# Substitutions in a nanobody designed against an MPN domain protein

The target is an MPN domain-containing protein from unclassified Candidatus Omnitrophota, possibly a single domain of it.

Target sequence: MITQIIIPNEIQEKIIAHCLKNYPKEACGILAGKGGQAEIIYPLINISENPELCYLIDAKEQLKVFKEIRAKSLEITAIYHSHTHTEAYPSAKDLELAFYPDSFYVIVTLADKNKPKIRAFKIIEGKIKELNIKEKETNG

Starting nanobody, numbered sequentially along the chain: QVQLVETGGGLVQPGGSLRLSCTASGFTSSSKLLTWYRQAPGKQRELVAVILRLIPFTNYTDSVRGRFTISRDNTKNMVYLQMNSLKPEDTAVYYCNVSYSDSWGQGTQVTVSS

Backbone model:
Amino acid sequence: MITQIIIPNEIQEKIIAHCLKNYPKEACGILAGKGGQAEIIYPLINISENPELCYLIDAKEQLKVFKEIRAKSLEITAIYHSHTHTEAYPSAKDLELAFYPDSFYVIVTLADKNKPKIRAFKIIEGKIKELNIKEKETNG
Amino acid sequence: QVQLVETGGGLVQPGGSLRLSCTASGFTSSSKLLTWYRQAPGKQRELVAVILRLIPFTNYTDSVRGRFTISRDNTKNMVYLQMNSLKPEDTAVYYCNVSYSDSWGQGTQVTVSS
């Protein structure tokens, strides 16, 4: 049973930077890597009609990213997005849009822009399980 | 514990410049943002600038964009705020902080007055 996701500190900072650049609109993107460890971030454009309240990734852009991930012999680690006004926890809308049950989901809150907070989840059939985020595998 | 010491404030004329320094110790890997805040008399403390610790990303509140520059030296645990084209509205006590710290330093007073 998977209880953690590894997101190196540099990748966590890139997620935060993307979310801050897009505020007050929700940012979104894809993390790719191997073995539950993120190695590459793909920031994407939120094409939602209500971008301050929800996100939507363009299907053609998503396919381009999937092809690039496969070409690099990587896999999708997580799909991420930000909440600009609420806590970093899946909303009812997020549960409806969680089409990839095998993916992890990373949510960043900017409800306090001075204190961004990142949380990670697994969502299977509407059930939410929070994951521990580790910055790296421990050496030693 | 995080400890914060701000220096470099003073009295300047409008259009002048100051460079603020912050010595910050007690950093942890979970601290992602280094920040400058300011607080004018009778006002709430407001964000001025942020810089990320590991990647080259900065952001500013609109009223200082183009006039202030935040920078850092991670090897010395220093954060800086270069303030140019100062206006009377910039008068405040300036504080640095790291993300998620509840501790504050004494701050450094900046006064812009003719």

Every structure and binding outcome here is a computed prediction, not a measurement.

## Trial 1: Y100K

What happens when Tyr100 in the binder's CDR3 becomes lysine? The substitution scores below the baseline, which is the starting design. Tyr100 rests against the target's Lys115 and Pro116 and hydrogen-bonds to the Pro116 backbone. With lysine, the binder can no longer be placed reliably. A flexible, positive chain is probably a poor substitute for a ring beside the target's own lysine.

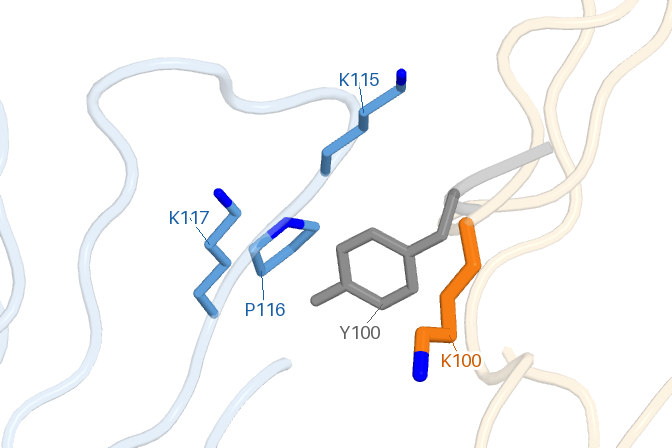
Y100K near target Lys115, Pro116 and Lys117, with the old side chain gray, the new one orange and target residues blue. Each close-up shows one of several predicted models, with close polar atoms joined by dashes; the text counts only contacts that most of the models share.

## Trial 2: Y100F

How does phenylalanine fare at the same position? It is strongly disfavored by the calculation, and the binding mode becomes uncertain. Phenylalanine keeps tyrosine's ring and lacks only its hydroxyl. This suggests that the hydrogen bond to the target's Pro116 backbone matters and that ring packing alone is not enough.

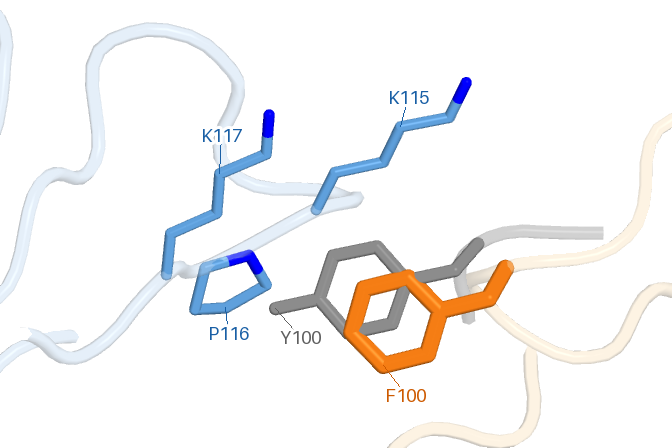
Y100F beside target Lys115, Pro116 and Lys117.

## Trial 3: I55N

What does asparagine do in place of Ile55 in CDR2? The variant scores far below the baseline. Ile55 lies against Glu10, Glu13 and Lys14 on a target helix and makes a backbone hydrogen bond to Glu13, whereas the variant has no dependable pose. Charged residues also have nonpolar stems, and isoleucine's shape may fit these better than a polar amide does.

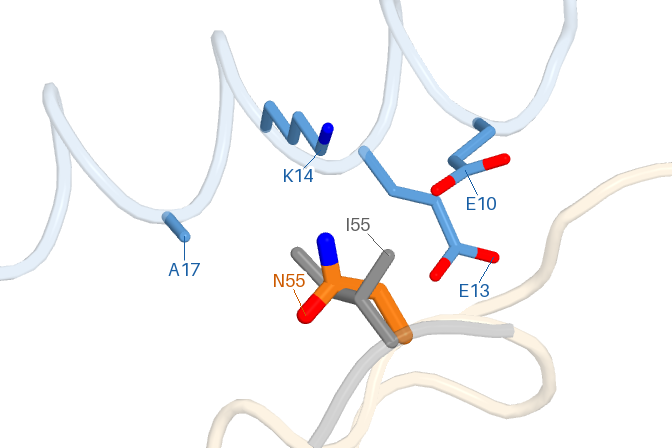
I55N, laid onto the earlier design's pose, with target Glu10, Glu13, Lys14 and Ala17.

## Trial 4: S29I

Does changing Ser29 in CDR1 to isoleucine matter? The design scores about level with the baseline, which stays unchanged. Ser29 only grazes the target's Asn9, and isoleucine makes no lasting contact, as expected of a peripheral position. Elsewhere, binder Asp102 gains a salt bridge to target Lys115, while binder Leu47 loses its packing against target Asn114.

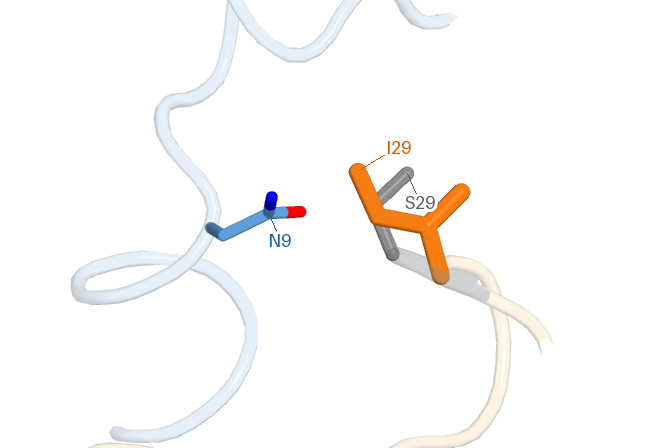
S29I near target Asn9.

## Trial 5: L54Q

How is glutamine received in place of CDR2's Leu54? The calculation disfavors it heavily. Leu54 covers the target's Asn9, Glu10 and Glu13 and adds another backbone hydrogen bond to Glu13. The glutamine variant cannot be positioned with confidence. Although these neighbors are polar, the site seems to suit a nonpolar cover better than a flexible amide.

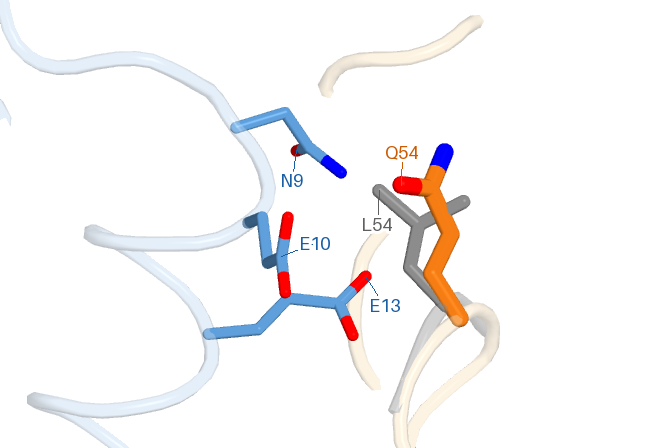
L54Q with target Asn9, Glu10 and Glu13.

## Trial 6: I55L

What if Ile55 becomes its isomer, leucine? This scores well below the baseline, a large drop. The fit against the target's Glu10, Glu13 and Lys14 gives way to an unresolved pose. Leucine is about as hydrophobic as isoleucine but branches one carbon farther out. Like asparagine, it lacks a branch at the beta carbon, which may help shape this loop.

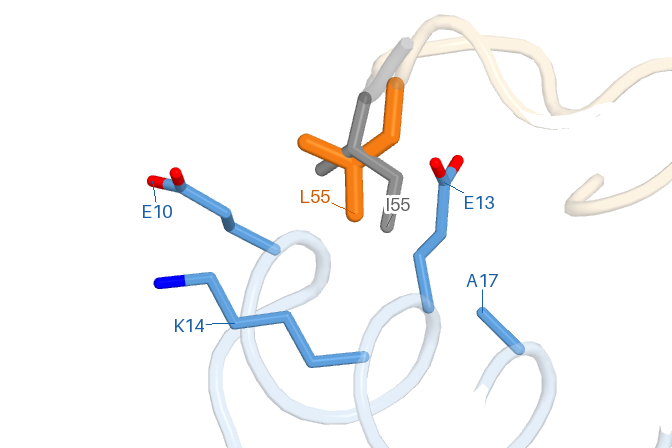
I55L with target Glu10, Glu13, Lys14 and Ala17.

## Trial 7: F57V

Where does valine at CDR2's Phe57 leave the design? It scores far below the baseline. Phe57 spreads over the target's Ala17 and Leu20, a hydrophobic patch farther along the helix. With valine, no trustworthy complex emerges, plausibly because the short side chain cannot cover the same surface.

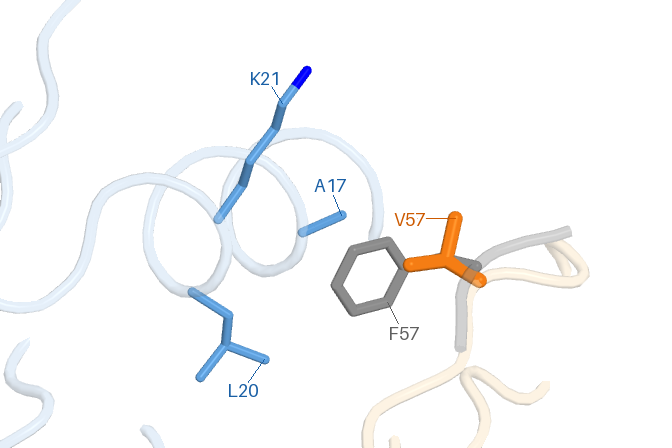
F57V facing target Ala17, Leu20 and Lys21.

## Trial 8: D102L

What comes of replacing Asp102 in CDR3 with leucine? The calculation neither favors nor disfavors it, so the starting design remains the baseline. Asp102 has no persistent target contact in that design. Leucine just brushes the target's Lys115, while binder Tyr100 stops packing against that lysine. Added hydrophobicity at this edge brings no evident benefit.

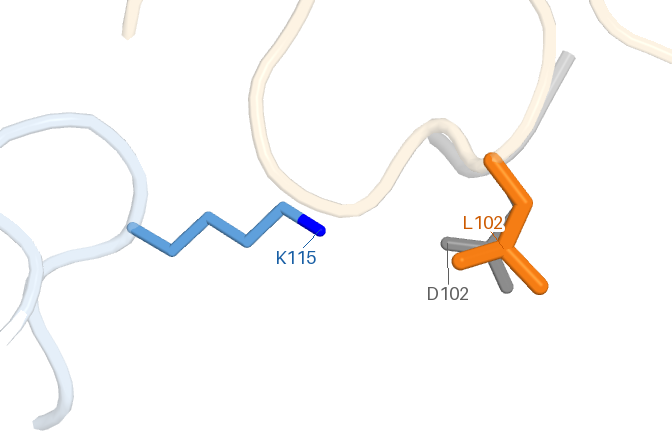
D102L near target Lys115.

## Trial 9: S101N

What is the effect of turning CDR3's Ser101 into asparagine? The substitution is favored by the calculation and joins the baseline. Neither side chain touches the target consistently. Binder Asp102 gains a salt bridge to target Lys115, and binder Leu47 loses contact with target Asn114. The same exchange accompanied S29I without a gain, so it does not explain the result by itself. An indirect effect on the shape of CDR3 is possible.

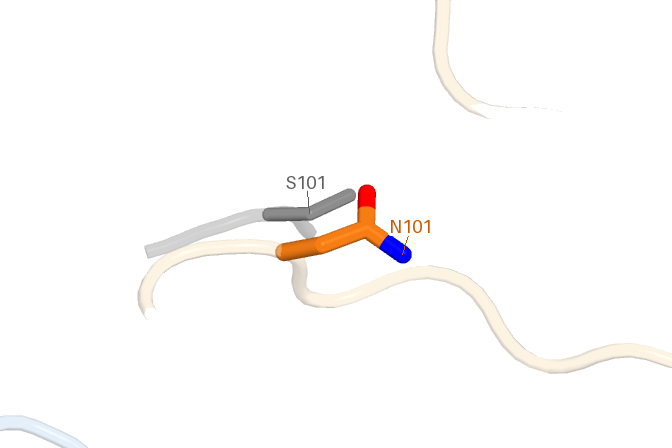
S101N, with no target residue close enough to be drawn.

## Trial 10: L52N and R53Y

How do asparagine at Leu52 and tyrosine at Arg53 perform together in CDR2? The pair scores far below the S101N baseline. Before the change, Leu52 sits against the target's Glu13 and Ala17, and Arg53 touches Glu13 only lightly. Afterward, the binder's placement is uncertain. Lost nonpolar packing or a lost positive charge near a glutamate could be responsible, but this trial cannot separate them.

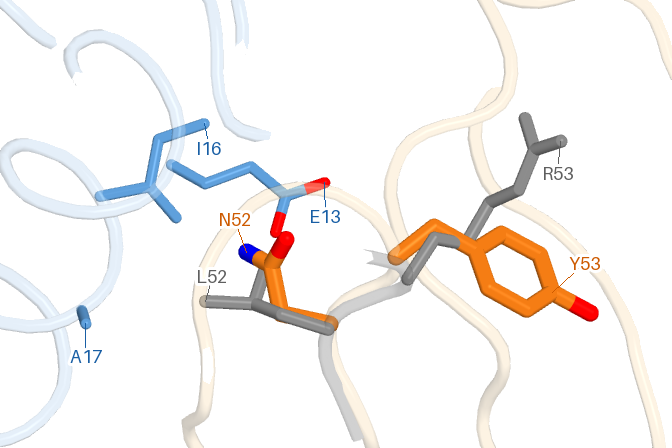
L52N and R53Y, laid onto the earlier design's pose, with target Glu13, Ile16 and Ala17.

## Trial 11: I55V and Y100H

What follows when Ile55 becomes valine and Tyr100 becomes histidine? Together they score above the baseline, and both are carried forward. Val55 keeps the packing and backbone hydrogen bond with the target's Glu13, though it loses isoleucine's contact with Lys14 in this model. His100 still packs against target Lys115 and hydrogen-bonds to the Pro116 backbone, where tyrosine had bonded to the backbone of both. Binder Phe57 also reaches target Lys21, while binder Leu54 leaves target Glu10.

Neither substitution can be credited alone, but both fit the earlier trials. Valine retains the beta branch that leucine and asparagine lack. Histidine combines a ring with a hydrogen-bond donor, whereas phenylalanine and lysine each offer only one of these.

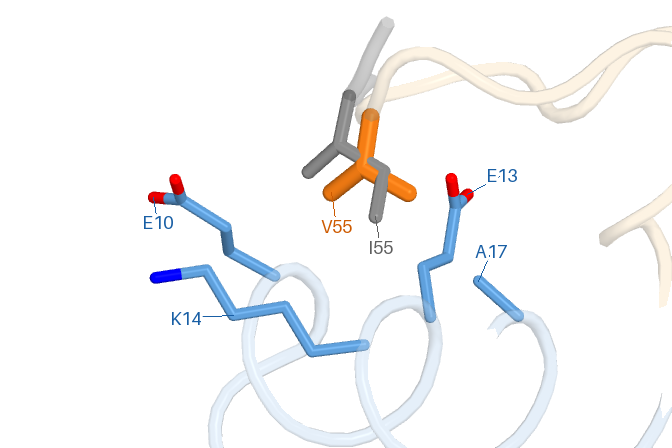
I55V with target Glu10, Glu13, Lys14 and Ala17.

## Trial 12: L33Y

How does the design respond to tyrosine at Leu33 in CDR1? It is sharply disfavored by the calculation. Leu33 links two parts of the target, touching Leu20 on the helix and Asn114 and Pro116 on a loop. Tyrosine touches only Lys115 and Pro116, and binder His100 loses its packing on Lys115. New contacts from binder Lys32 to target Glu13 and binder Tyr37 to target Asn114 do not compensate. The ring may be too bulky for leucine's niche.

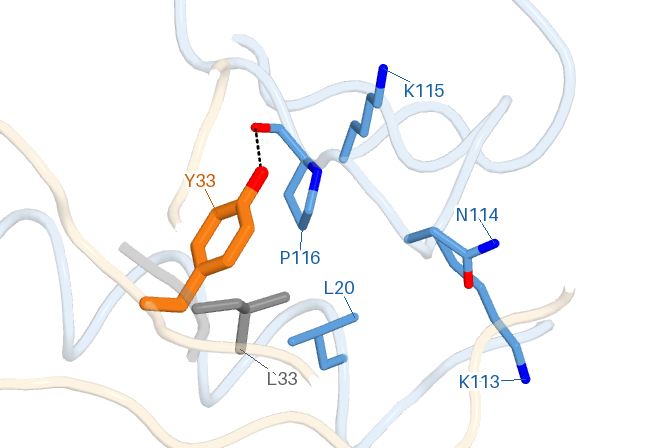
L33Y among target Leu20, Lys113, Asn114, Lys115 and Pro116.

## Trial 13: L52Y

What does tyrosine do at Leu52? The variant scores far below the baseline. Leucine fits against the target's Glu13 and Ala17, but with tyrosine the model settles on no convincing arrangement. A large ring may crowd the helix here. Along with the pair containing L52N, this points tentatively to a medium-sized nonpolar side chain.

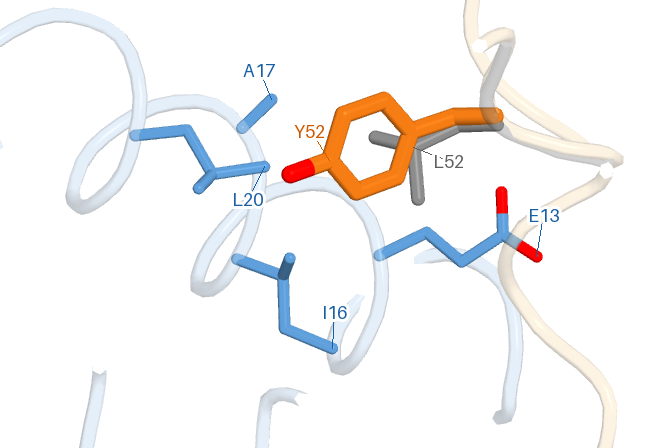
L52Y, laid onto the earlier design's pose, with target Glu13, Ile16, Ala17 and Leu20.

## Trial 14: L33I

And if Leu33 is exchanged for isoleucine? The calculation disfavors it by a wide margin. Isoleucine keeps the contact with the target's Pro116 but loses Leu20 and Asn114, while binder Ser29 picks up target Glu135. Since isoleucine matches leucine in size, shape is the likely issue. Neither it nor tyrosine spans the helix and the loop.

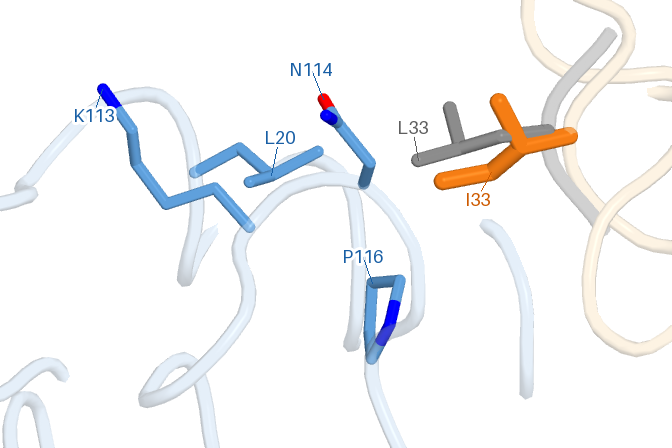
L33I among target Leu20, Lys113, Asn114 and Pro116.

## Trial 15: R53S

How does serine compare with Arg53? It scores far below the baseline. Serine preserves the backbone hydrogen bond to the target's Glu13 and adds another hydrogen bond to that residue. Binder Lys32 and Tyr37 also gain packing on target Glu13 and Asn114, respectively. These contacts do not account for the drop. Arginine's charge may help near the acidic part of the helix, or its side chain may support CDR2.

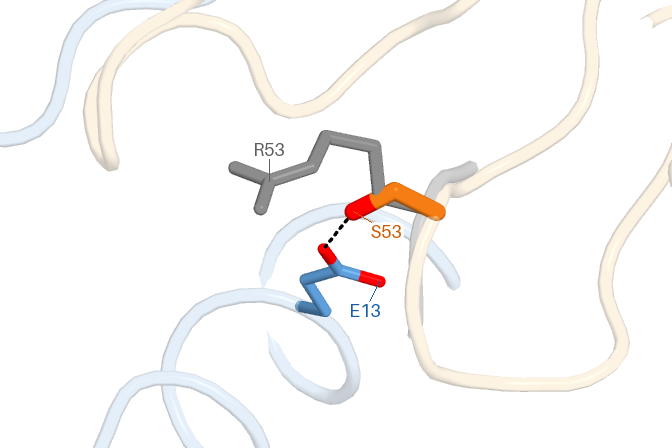
R53S beside target Glu13.

## Trial 16: V50A

What results from shortening Val50 in CDR2 to alanine? The design scores above the baseline, and the substitution is kept. Neither residue makes a steady contact with the target, so the contacts leave the gain unexplained. A smaller side chain might let neighboring binder residues settle more comfortably.

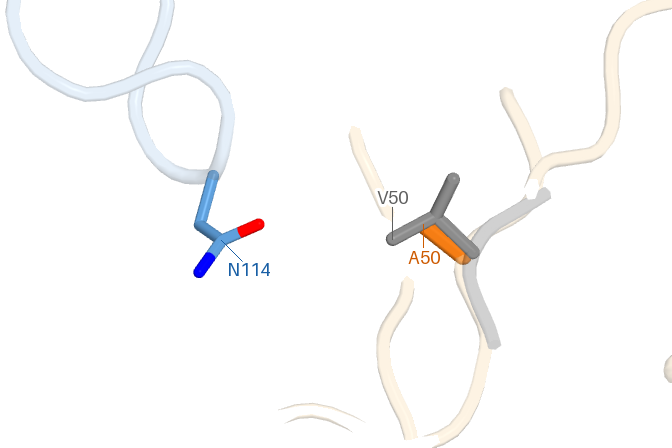
V50A near target Asn114.

## Trial 17: F57I

How does isoleucine do in place of Phe57? It is strongly disfavored by the calculation against the baseline that now includes V50A. Phe57 covers the target's Ala17, Leu20 and Lys21, while the isoleucine variant yields no reliable pose. As with valine, hydrophobicity alone seems insufficient, and the reach and flat face of the ring probably matter.

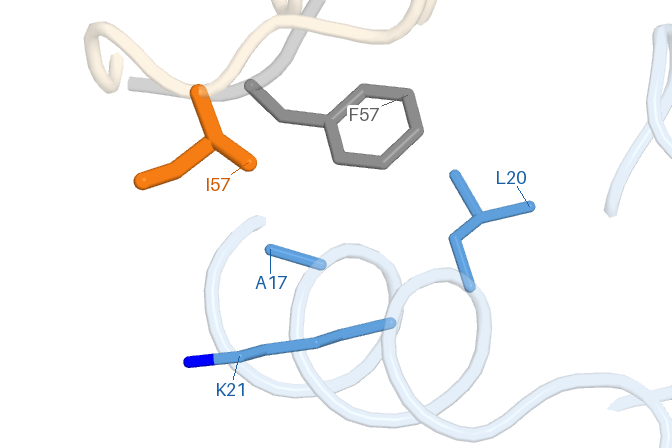
F57I facing target Ala17, Leu20 and Lys21.

## What the target wants from a binder

The best design carries V50A, I55V, Y100H and S101N. It scores far above the starting nanobody, and its interface is predicted with confidence.

Final sequence: QVQLVETGGGLVQPGGSLRLSCTASGFTSSSKLLTWYRQAPGKQRELVAAILRLVPFTNYTDSVRGRFTISRDNTKNMVYLQMNSLKPEDTAVYYCNVSHNDSWGQGTQVTVSS

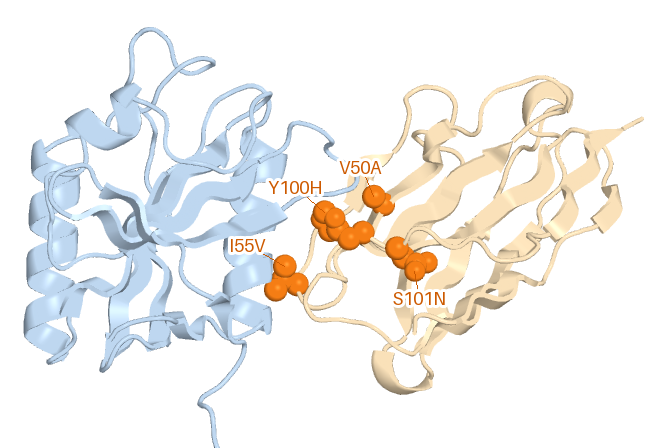
The whole final complex, with the target pale blue, the binder pale orange and side chains that differ from the start as orange spheres.

The predictions favor a binder that holds both the target helix from Asn9 to Lys21 and the loop from Asn114 to Pro116. Along the helix, binder residues 53 to 55 make backbone hydrogen bonds to target Glu13. The favored side chains are leucine at 52 and 54, arginine at 53, and beta-branched valine or isoleucine at 55. Phe57 supplies an aromatic cover for target Ala17, Leu20 and Lys21.

At the loop, the predictions favor a ring that can donate a hydrogen bond at binder position 100, either histidine or tyrosine. Leucine at 33 bridges the loop and the helix. Binder Lys32 hydrogen-bonds to target Asn9 and Gln12, and framework Tyr37 and Leu47 meet target Asn114, though these three were never varied. Ala50 and Asn101 are favored without steady target contact, while the substitutions at 29 and 102 make little difference.

The calculations argue against amides at 54 or 55, serine at 53, tyrosine at 33 or 52, smaller aliphatic side chains at 57, and lysine or phenylalanine at 100. Even swapping leucine and isoleucine at 33 or 55 carries a large predicted cost, so shape appears to count as much as chemical class on this surface.